A nanobody against the Gll3109 protein

A tryptophan in a helix, with a leucine and a proline nearby, was the landmark of our site on Gll3109, a protein from Gloeobacterales. Every structure and outcome here was computed, so each statement about binding is a prediction and not a measurement.

The target, possibly one domain of the protein: MAKNKRTSQTPRQIPPGLPPVGPNRVVRLDPQAVLEAGNRVRIVDCRSASERRLMTIAGAVPFDARNFEINNPNKGVPVVCVSWLGGRSLVAAYRLAKQGYTAYDLKGGLAAWKTAGYPTIRAL

The starting nanobody: DVQLQASGGGSVQAGGSLRLSCVASQNVDSFSLLGWYRQVPGSQRERVALIYYGVPSYAGSVEGRFTISRDNAKNSIYLQMNNLKPEDSAVYYCRAINGGSYWGQGTQVTVSS

Here is the predicted structure of the unmutated complex.
């Protein structure tokens, strides 16, 4: 029951207040929706390590195509991919959707997040 | 399940200060978002101040005047409100988010000219 659902074929779970998204699809979210989802989503910063060291979203994890599943095995937690304006992150979001994640993309990227006045940090 | 108890509201003259408190039934370090929202009759609740993954942020209308903080030993978050204005009059609600989203009951702040 819980073991199979958490480690191999976890059912999609859409947090309250977020739009549904089907397999192999990506939906864009406004910054407010991402903020208010809290830890019910995983924010994935798809920009380079040097870009993330200058600025990233608080709580975000890096997109590492090689190790993402090892580092983020719970596919029941939706991902929200982020780049500066949303281009690179949309590609990453489609890749994650094909791997079985529920995938969103941050509408307007990190730029829109900053314009909304939401918190950023420097990544290590 | 998480309970939040907000307190510290009251009446104050413009230019005055108040400190709101919110006590959580569990460790406040466990939440990805802790914050204060406010509401006037007929409007939606609006963001005032948040600690999001440990990083504070503020609505523009309160920046420089309000400070959000937390005390892990007391399972509490605070909103220090300085240089209060009549426009700050509202019911203030604390909020916490982890796997769920939880609200405290409101505490009234009334600022007279």
């Amino acid at each position: 029951m819980a073991k199979n659902k958490r480690t191999s074929q976890t059912p999609r779970q859409i947090p309250p207040g977020l739009p549904p998204v089907g397999p192999n699809r990506v939906v864009r979210l406004d910054p407010q929706a991402v903020l208010e989802a809290g830890n019910r989503v995983r924010i994935v910063d798809c920009r380079s390590a040097s870009e993330r060291r200058l600025m990233t979203i608080a709580g975000a994890v890096p997109f590492d195509a090689r190790n993402f599943e090892i580092n983020n095995p719970n596919k029941g937690v939706p991902v929200v991919c982020v780049s500066w304006l949303g281009g690179r992150s949309l590609v990453a979001a489609y890749r994650l959707a094909k791997q079985g994640y529920t995938a969103y993309d941050l509408k307007g990227g990190l730029a829109a997040w900053k314009t909304a006045g939401y918190p950023t940090i420097r990544a290590l | 399940d998480v309970q939040l108890q907000a307190s510290g509201g009251g009446s104050v003259q413009a230019g005055g200060s108040l400190r709101l408190s919110c006590v959580a039934s569990q460790n406040v370090d466990s939440f990805s978002l802790l914050g204060w929202y406010r509401q006037v009759p007929g409007s939606q609740r609006e963001r005032v101040a948040l600690i999001y993954y440990g990083v504070p942020s503020y609505a523009g209308s309160v920046e420089g005047r309000f400070t959000i903080s937390r005390d892990n030993a007391k399972n509490s978050i605070y909103l220090q409100m300085n240089n209060l204005k009549p426009e700050d009059s509202a019911v203030y609600y604390c909020r916490a988010i982890n796997g769920g989203s939880y609200w405290g009951q409101g505490t009234q702040v009334t600022v007279s000219s």

Residues are numbered sequentially along each chain, without an antibody scheme. At the start, the binder's CDR2 loop covered that tryptophan, W113, along with target residues L35, A58 and P119. CDR1 and CDR3 met the target loop carrying N39, and the binder's R95 formed a salt bridge with the target's E36. Each design made one replacement in the running best.

Design 1. We began in CDR3 with N98D, at an asparagine that only grazed the target's N39 and R40. Per the model, the replacement probably left recognition of the target intact, and the starting design remained the running best. The aspartate just brushed N39 and formed no salt bridge with R40, so its charge apparently found no partner.

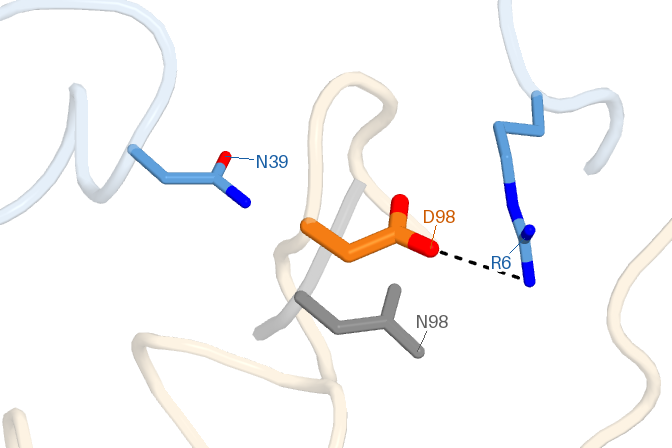
N98D near target R6 and N39, with the old side chain in gray, the new one in orange and target residues in blue. Each close-up shows one of several predicted models, with close polar atoms joined by dashes; the text counts only contacts that most of the models share.

Design 2. Y52R changed the CDR2 tyrosine that lay against the target's L35, A58, W113 and P119. Due to this replacement, the predicted interaction was severely undermined. The model could no longer place the binder with confidence, leaving no new contacts to interpret. Most likely, a charged side chain was costly to bury among these nonpolar neighbors.

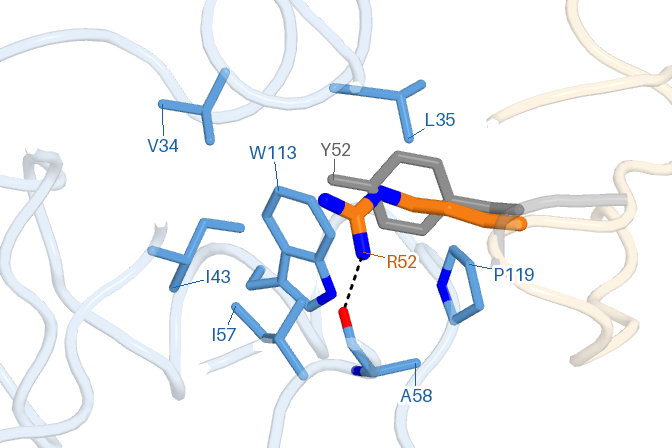
Y52R with target L35, I43, A58, W113 and P119.

Design 3. Next door, Y53E replaced a tyrosine resting on the target's N39, A58 and G59. In terms of predicted binding, it was a step backward from the running best. No reliable pose emerged. A plausible reading is that glutamate lacked the broad ring needed to cover these small residues.

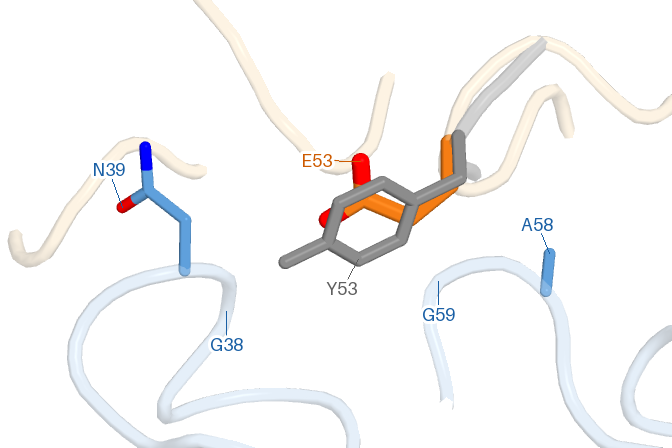
Y53E with target G38, N39, A58 and G59.

Design 4. Back in CDR3, I97R replaced an isoleucine that leaned on the target's E36. The modelled verdict for I97R on the target: probable impairment, and a large one. The binder's position became uncertain. Arginine beside glutamate may sound attractive, but the binder's R95 already paired with E36, and this spot may have called for a compact side chain of a particular shape.

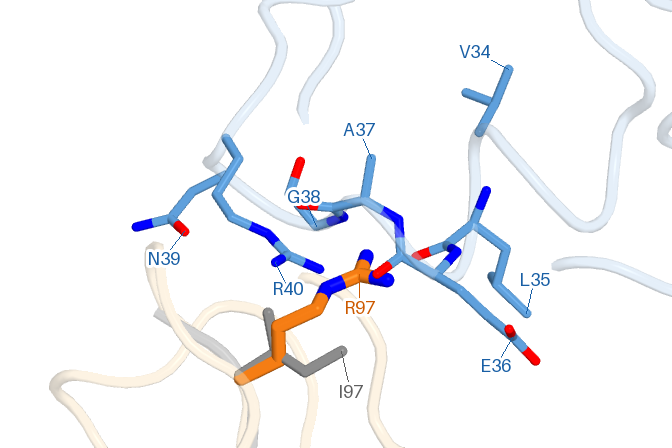
I97R, laid onto the earlier design's pose, with target L35, E36, N39 and R40.

Design 5. V55F changed a CDR2 valine that touched the target's A58 and P119. With this replacement, the binder was predicted to bind less tightly. There was no trustworthy pose to inspect. Both side chains are hydrophobic, so I suspect the ring was too large for the space.

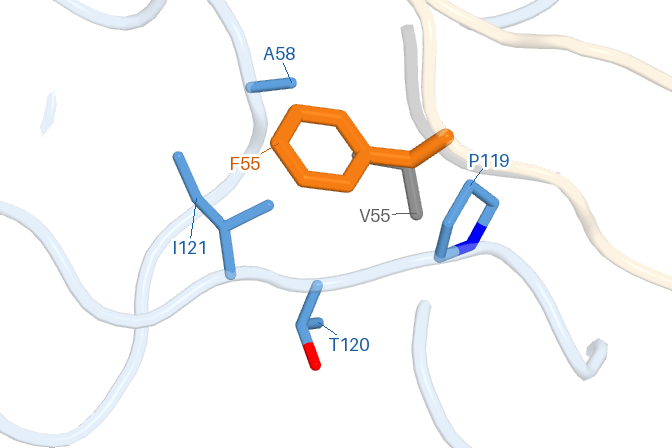
V55F with target A58, P119, T120 and I121.

Design 6. Y52F removed the hydroxyl from the tyrosine facing the target's L35, A58, W113 and P119. Per the model, it probably enhanced recognition of the target, and this design became the running best. Phenylalanine kept those contacts and also reached the target's I43. The likely lesson is that this hydrophobic pocket suited the ring better without a polar tip, which must give up water when buried.

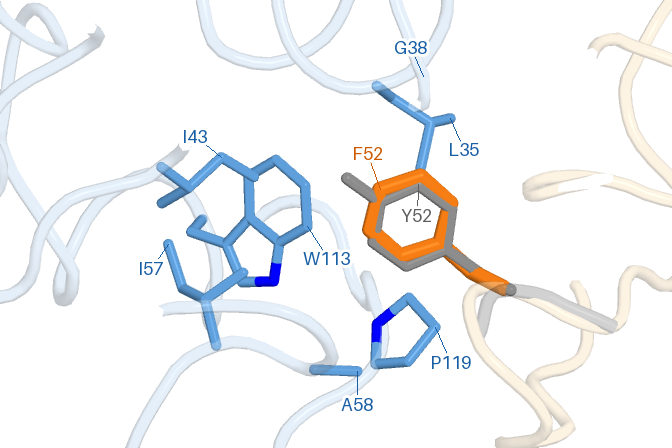
Y52F with target L35, I43, A58, W113 and P119.

Design 7. With F52 carried forward, we tried Y53S. The tyrosine now donated or accepted a hydrogen bond at the backbone of the target's N39, besides covering N39, A58 and G59. Due to the replacement, the modelled interaction was badly undermined. Serine touched only A58, and the binder's F52 lost its own contact with that residue. Taken with Y53E, this suggested that the ring supplied important surface and perhaps helped seat its neighbor.

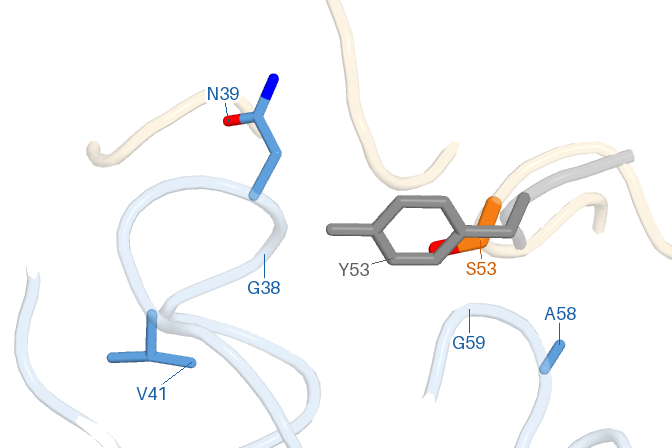
Y53S with target G38, N39, V41, A58 and G59.

Design 8. F52W enlarged the ring that sat among the target's L35, I43, A58, W113 and P119. In terms of computed binding, this was a step back from the running best. Tryptophan kept L35, W113 and P119, reached G38 and hydrogen-bonded to the backbone of A58. However, it no longer packed against I43 or A58, and the binder's V55 also came away from A58. The extra bond apparently could not pay for a poorer fit.

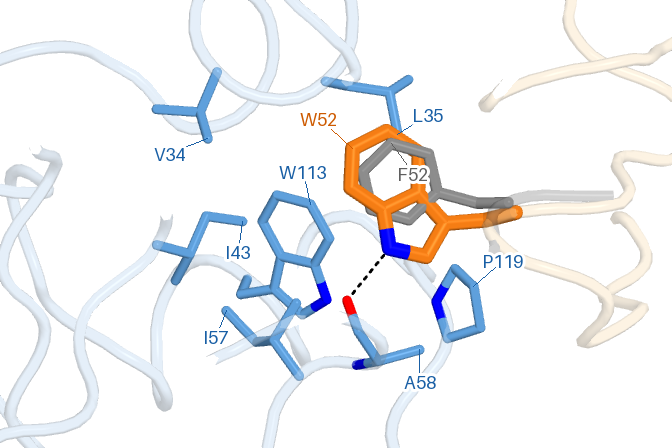
F52W with target L35, I43, A58, W113 and P119.

Design 9. In CDR1, S32Y replaced a serine that nestled against the target's G38 and N39 and hydrogen-bonded to the N39 backbone. The prediction for S32Y on the target: probable impairment, by a wide margin. The model settled on no dependable arrangement. So close to the target's main chain, tyrosine probably had no room and could not reproduce the serine's bond.

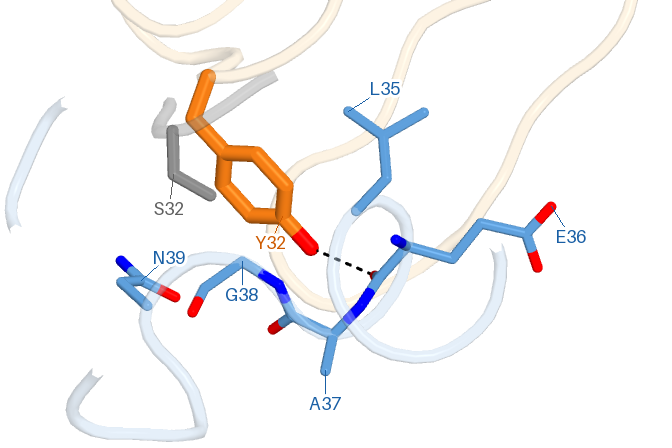
S32Y with target L35, E36, G38 and N39.

Design 10. L33I changed the neighboring CDR1 leucine, which in the running best rested on the target's L35. With this replacement, the modelled binder appeared to bind much less tightly. Isoleucine touched G38 instead, and the binder's F52 lost the target's I43, although framework Y37 gained a hydrogen bond to the target's E36. Branching nearer the backbone may have disturbed the packing around the pocket.

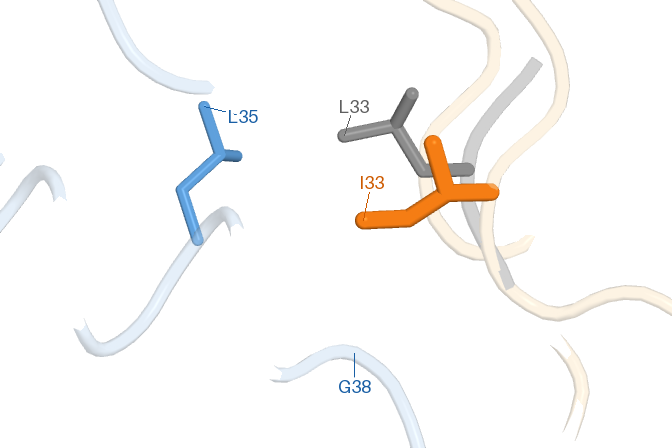
L33I with target L35 and G38.

Design 11. L33T put a smaller, polar residue in place of the same leucine against the target's L35. Per the model, it probably impaired recognition of the target. Threonine made only glancing contact with L35. Both replacements here branched at the beta carbon and both gave up that packing, suggesting that leucine's shape and reach mattered.

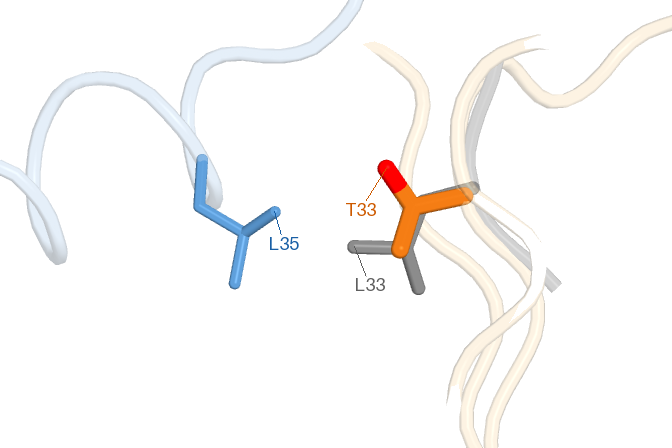
L33T with target L35.

Design 12. L50M changed a CDR2 leucine that, in the running best, lay against the target's P119. Due to this replacement, the predicted interaction was undermined. Methionine touched L35 and Y118 as well as P119, but the binder's R47 lost a hydrogen bond to the backbone of the target's A116. That loss, or methionine's greater flexibility, may have outweighed the wider contact.

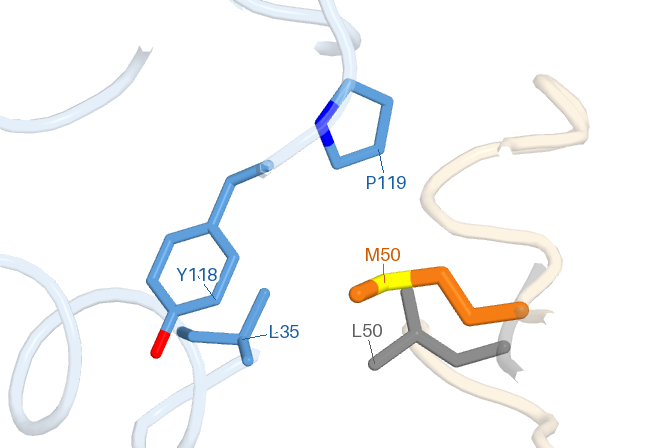
L50M with target L35, Y118 and P119.

Design 13. S30Y replaced a CDR1 serine that scarcely reached the target's N39. In terms of predicted binding, it was neither a gain nor a loss, and the running best stood. The tyrosine found no stable contact. Elsewhere, the binder's Y37 engaged the target's E36, while R95 came near the like-charged target R40. The binder's R47 and Y53 lost their bonds to the target backbone, and V55 left the target's I121. These shifts may have cancelled out or mattered little.

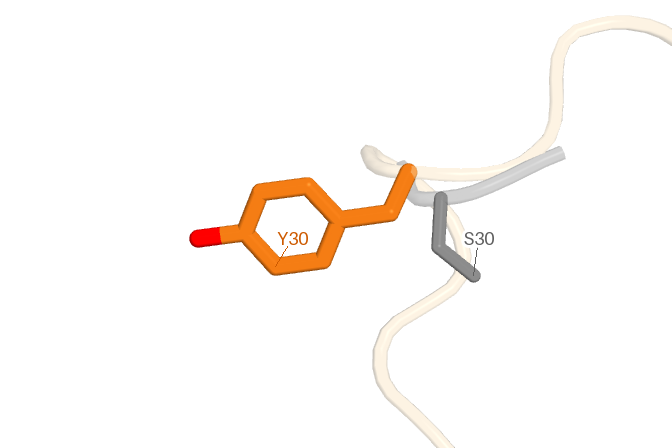
S30Y, with no target residue close enough to be drawn.

Design 14. G99L added a side chain to a CDR3 glycine that by then only skimmed the target's N39 and R40. The computed outcome for G99L on the target: a probable wash, so it was not kept. Leucine packed against R40, while the binder's Y53 lost both its packing and its hydrogen bond with N39. It looked like one contact traded for another.

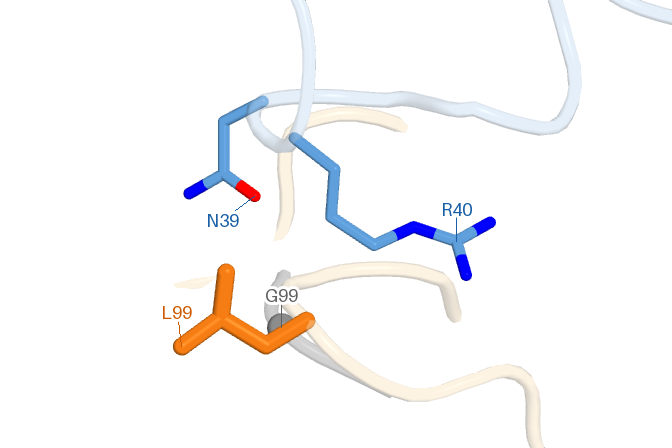
G99L with target N39 and R40.

Design 15. I97L moved the branch point of the CDR3 isoleucine lying against the target's E36. With this replacement, the binder appeared in the model to bind less tightly. Leucine still touched E36, so the contacts did not explain the decline. Together with I97R, it hinted that isoleucine's particular shape suited the position.

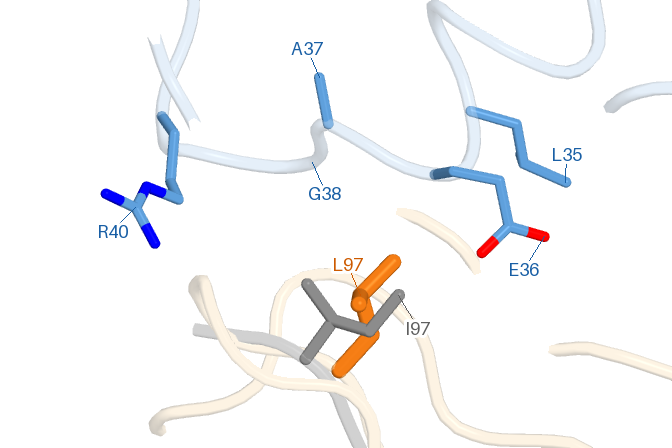
I97L with target L35, E36, A37, G38 and R40.

Design 16. S32G removed the side chain of the serine that met the target's G38 and bonded to the N39 backbone. Per the model, it probably impaired recognition severely. Glycine kept only a faint touch on N39, without the hydrogen bond. Since both enlarging and removing the side chain were costly, serine probably offered the needed combination of small size and a well-placed hydroxyl.

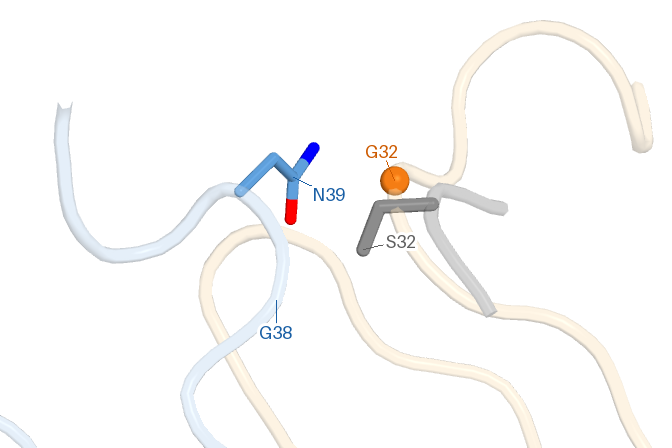
S32G with target G38 and N39.

Design 17. V28I added a methyl group to a CDR1 valine that had no lasting contact with the target. Due to this replacement, the predicted interaction was reinforced, and the design became the running best. Isoleucine made no lasting contact either. The binder's Y37 gained a hydrogen bond to the target's E36, and V55 lost the target's I121, but both changes had also accompanied the neutral S30Y. The contacts therefore left the gain unexplained; an indirect effect on CDR1 shape is one possibility.

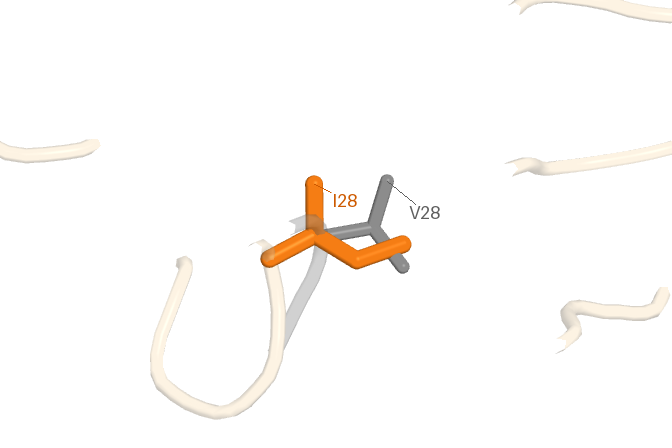
V28I, with no target residue close enough to be drawn.

The best design overall carried Y52F and V28I. Its predicted binding was far better than the start's, although the modelled interface was only moderately confident.

Its sequence: DVQLQASGGGSVQAGGSLRLSCVASQNIDSFSLLGWYRQVPGSQRERVALIFYGVPSYAGSVEGRFTISRDNAKNSIYLQMNNLKPEDSAVYYCRAINGGSYWGQGTQVTVSS

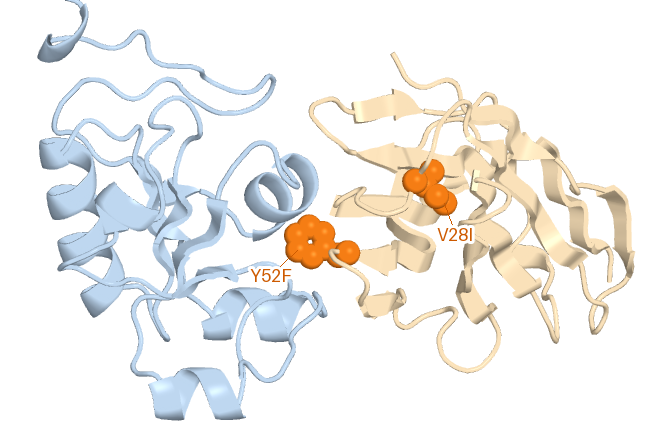
The final complex, with the target in pale blue, the binder in pale orange and the side chains that differ from the start as orange spheres.

So what did this target want? The predictions favored a close hydrophobic fit against its L35, I43, A58, W113 and P119. Phenylalanine at binder position 52 served best, ahead of a hydroxyl-bearing, larger or charged side chain. Around it, they favored leucine at binder positions 33 and 50 and a compact valine at 55.

At the target loop carrying G38 and N39, the predictions favored the binder's small, hydrogen-bonding S32 and broad, aromatic Y53. Beside the target's E36, they favored isoleucine at binder position 97; the binder's R95 supplied a salt bridge there, though it was never replaced. Away from the contact surface, isoleucine was preferred to valine at binder position 28, while positions 30, 98 and 99 each tolerated the one replacement tried.

The predictions argued against putting charge at binder positions 52, 53 or 97, adding bulk at 32 or 55, and trimming 32 or 53. They also cautioned against trusting an extra contact or a seemingly conservative swap, since side-chain shape often appeared to matter more.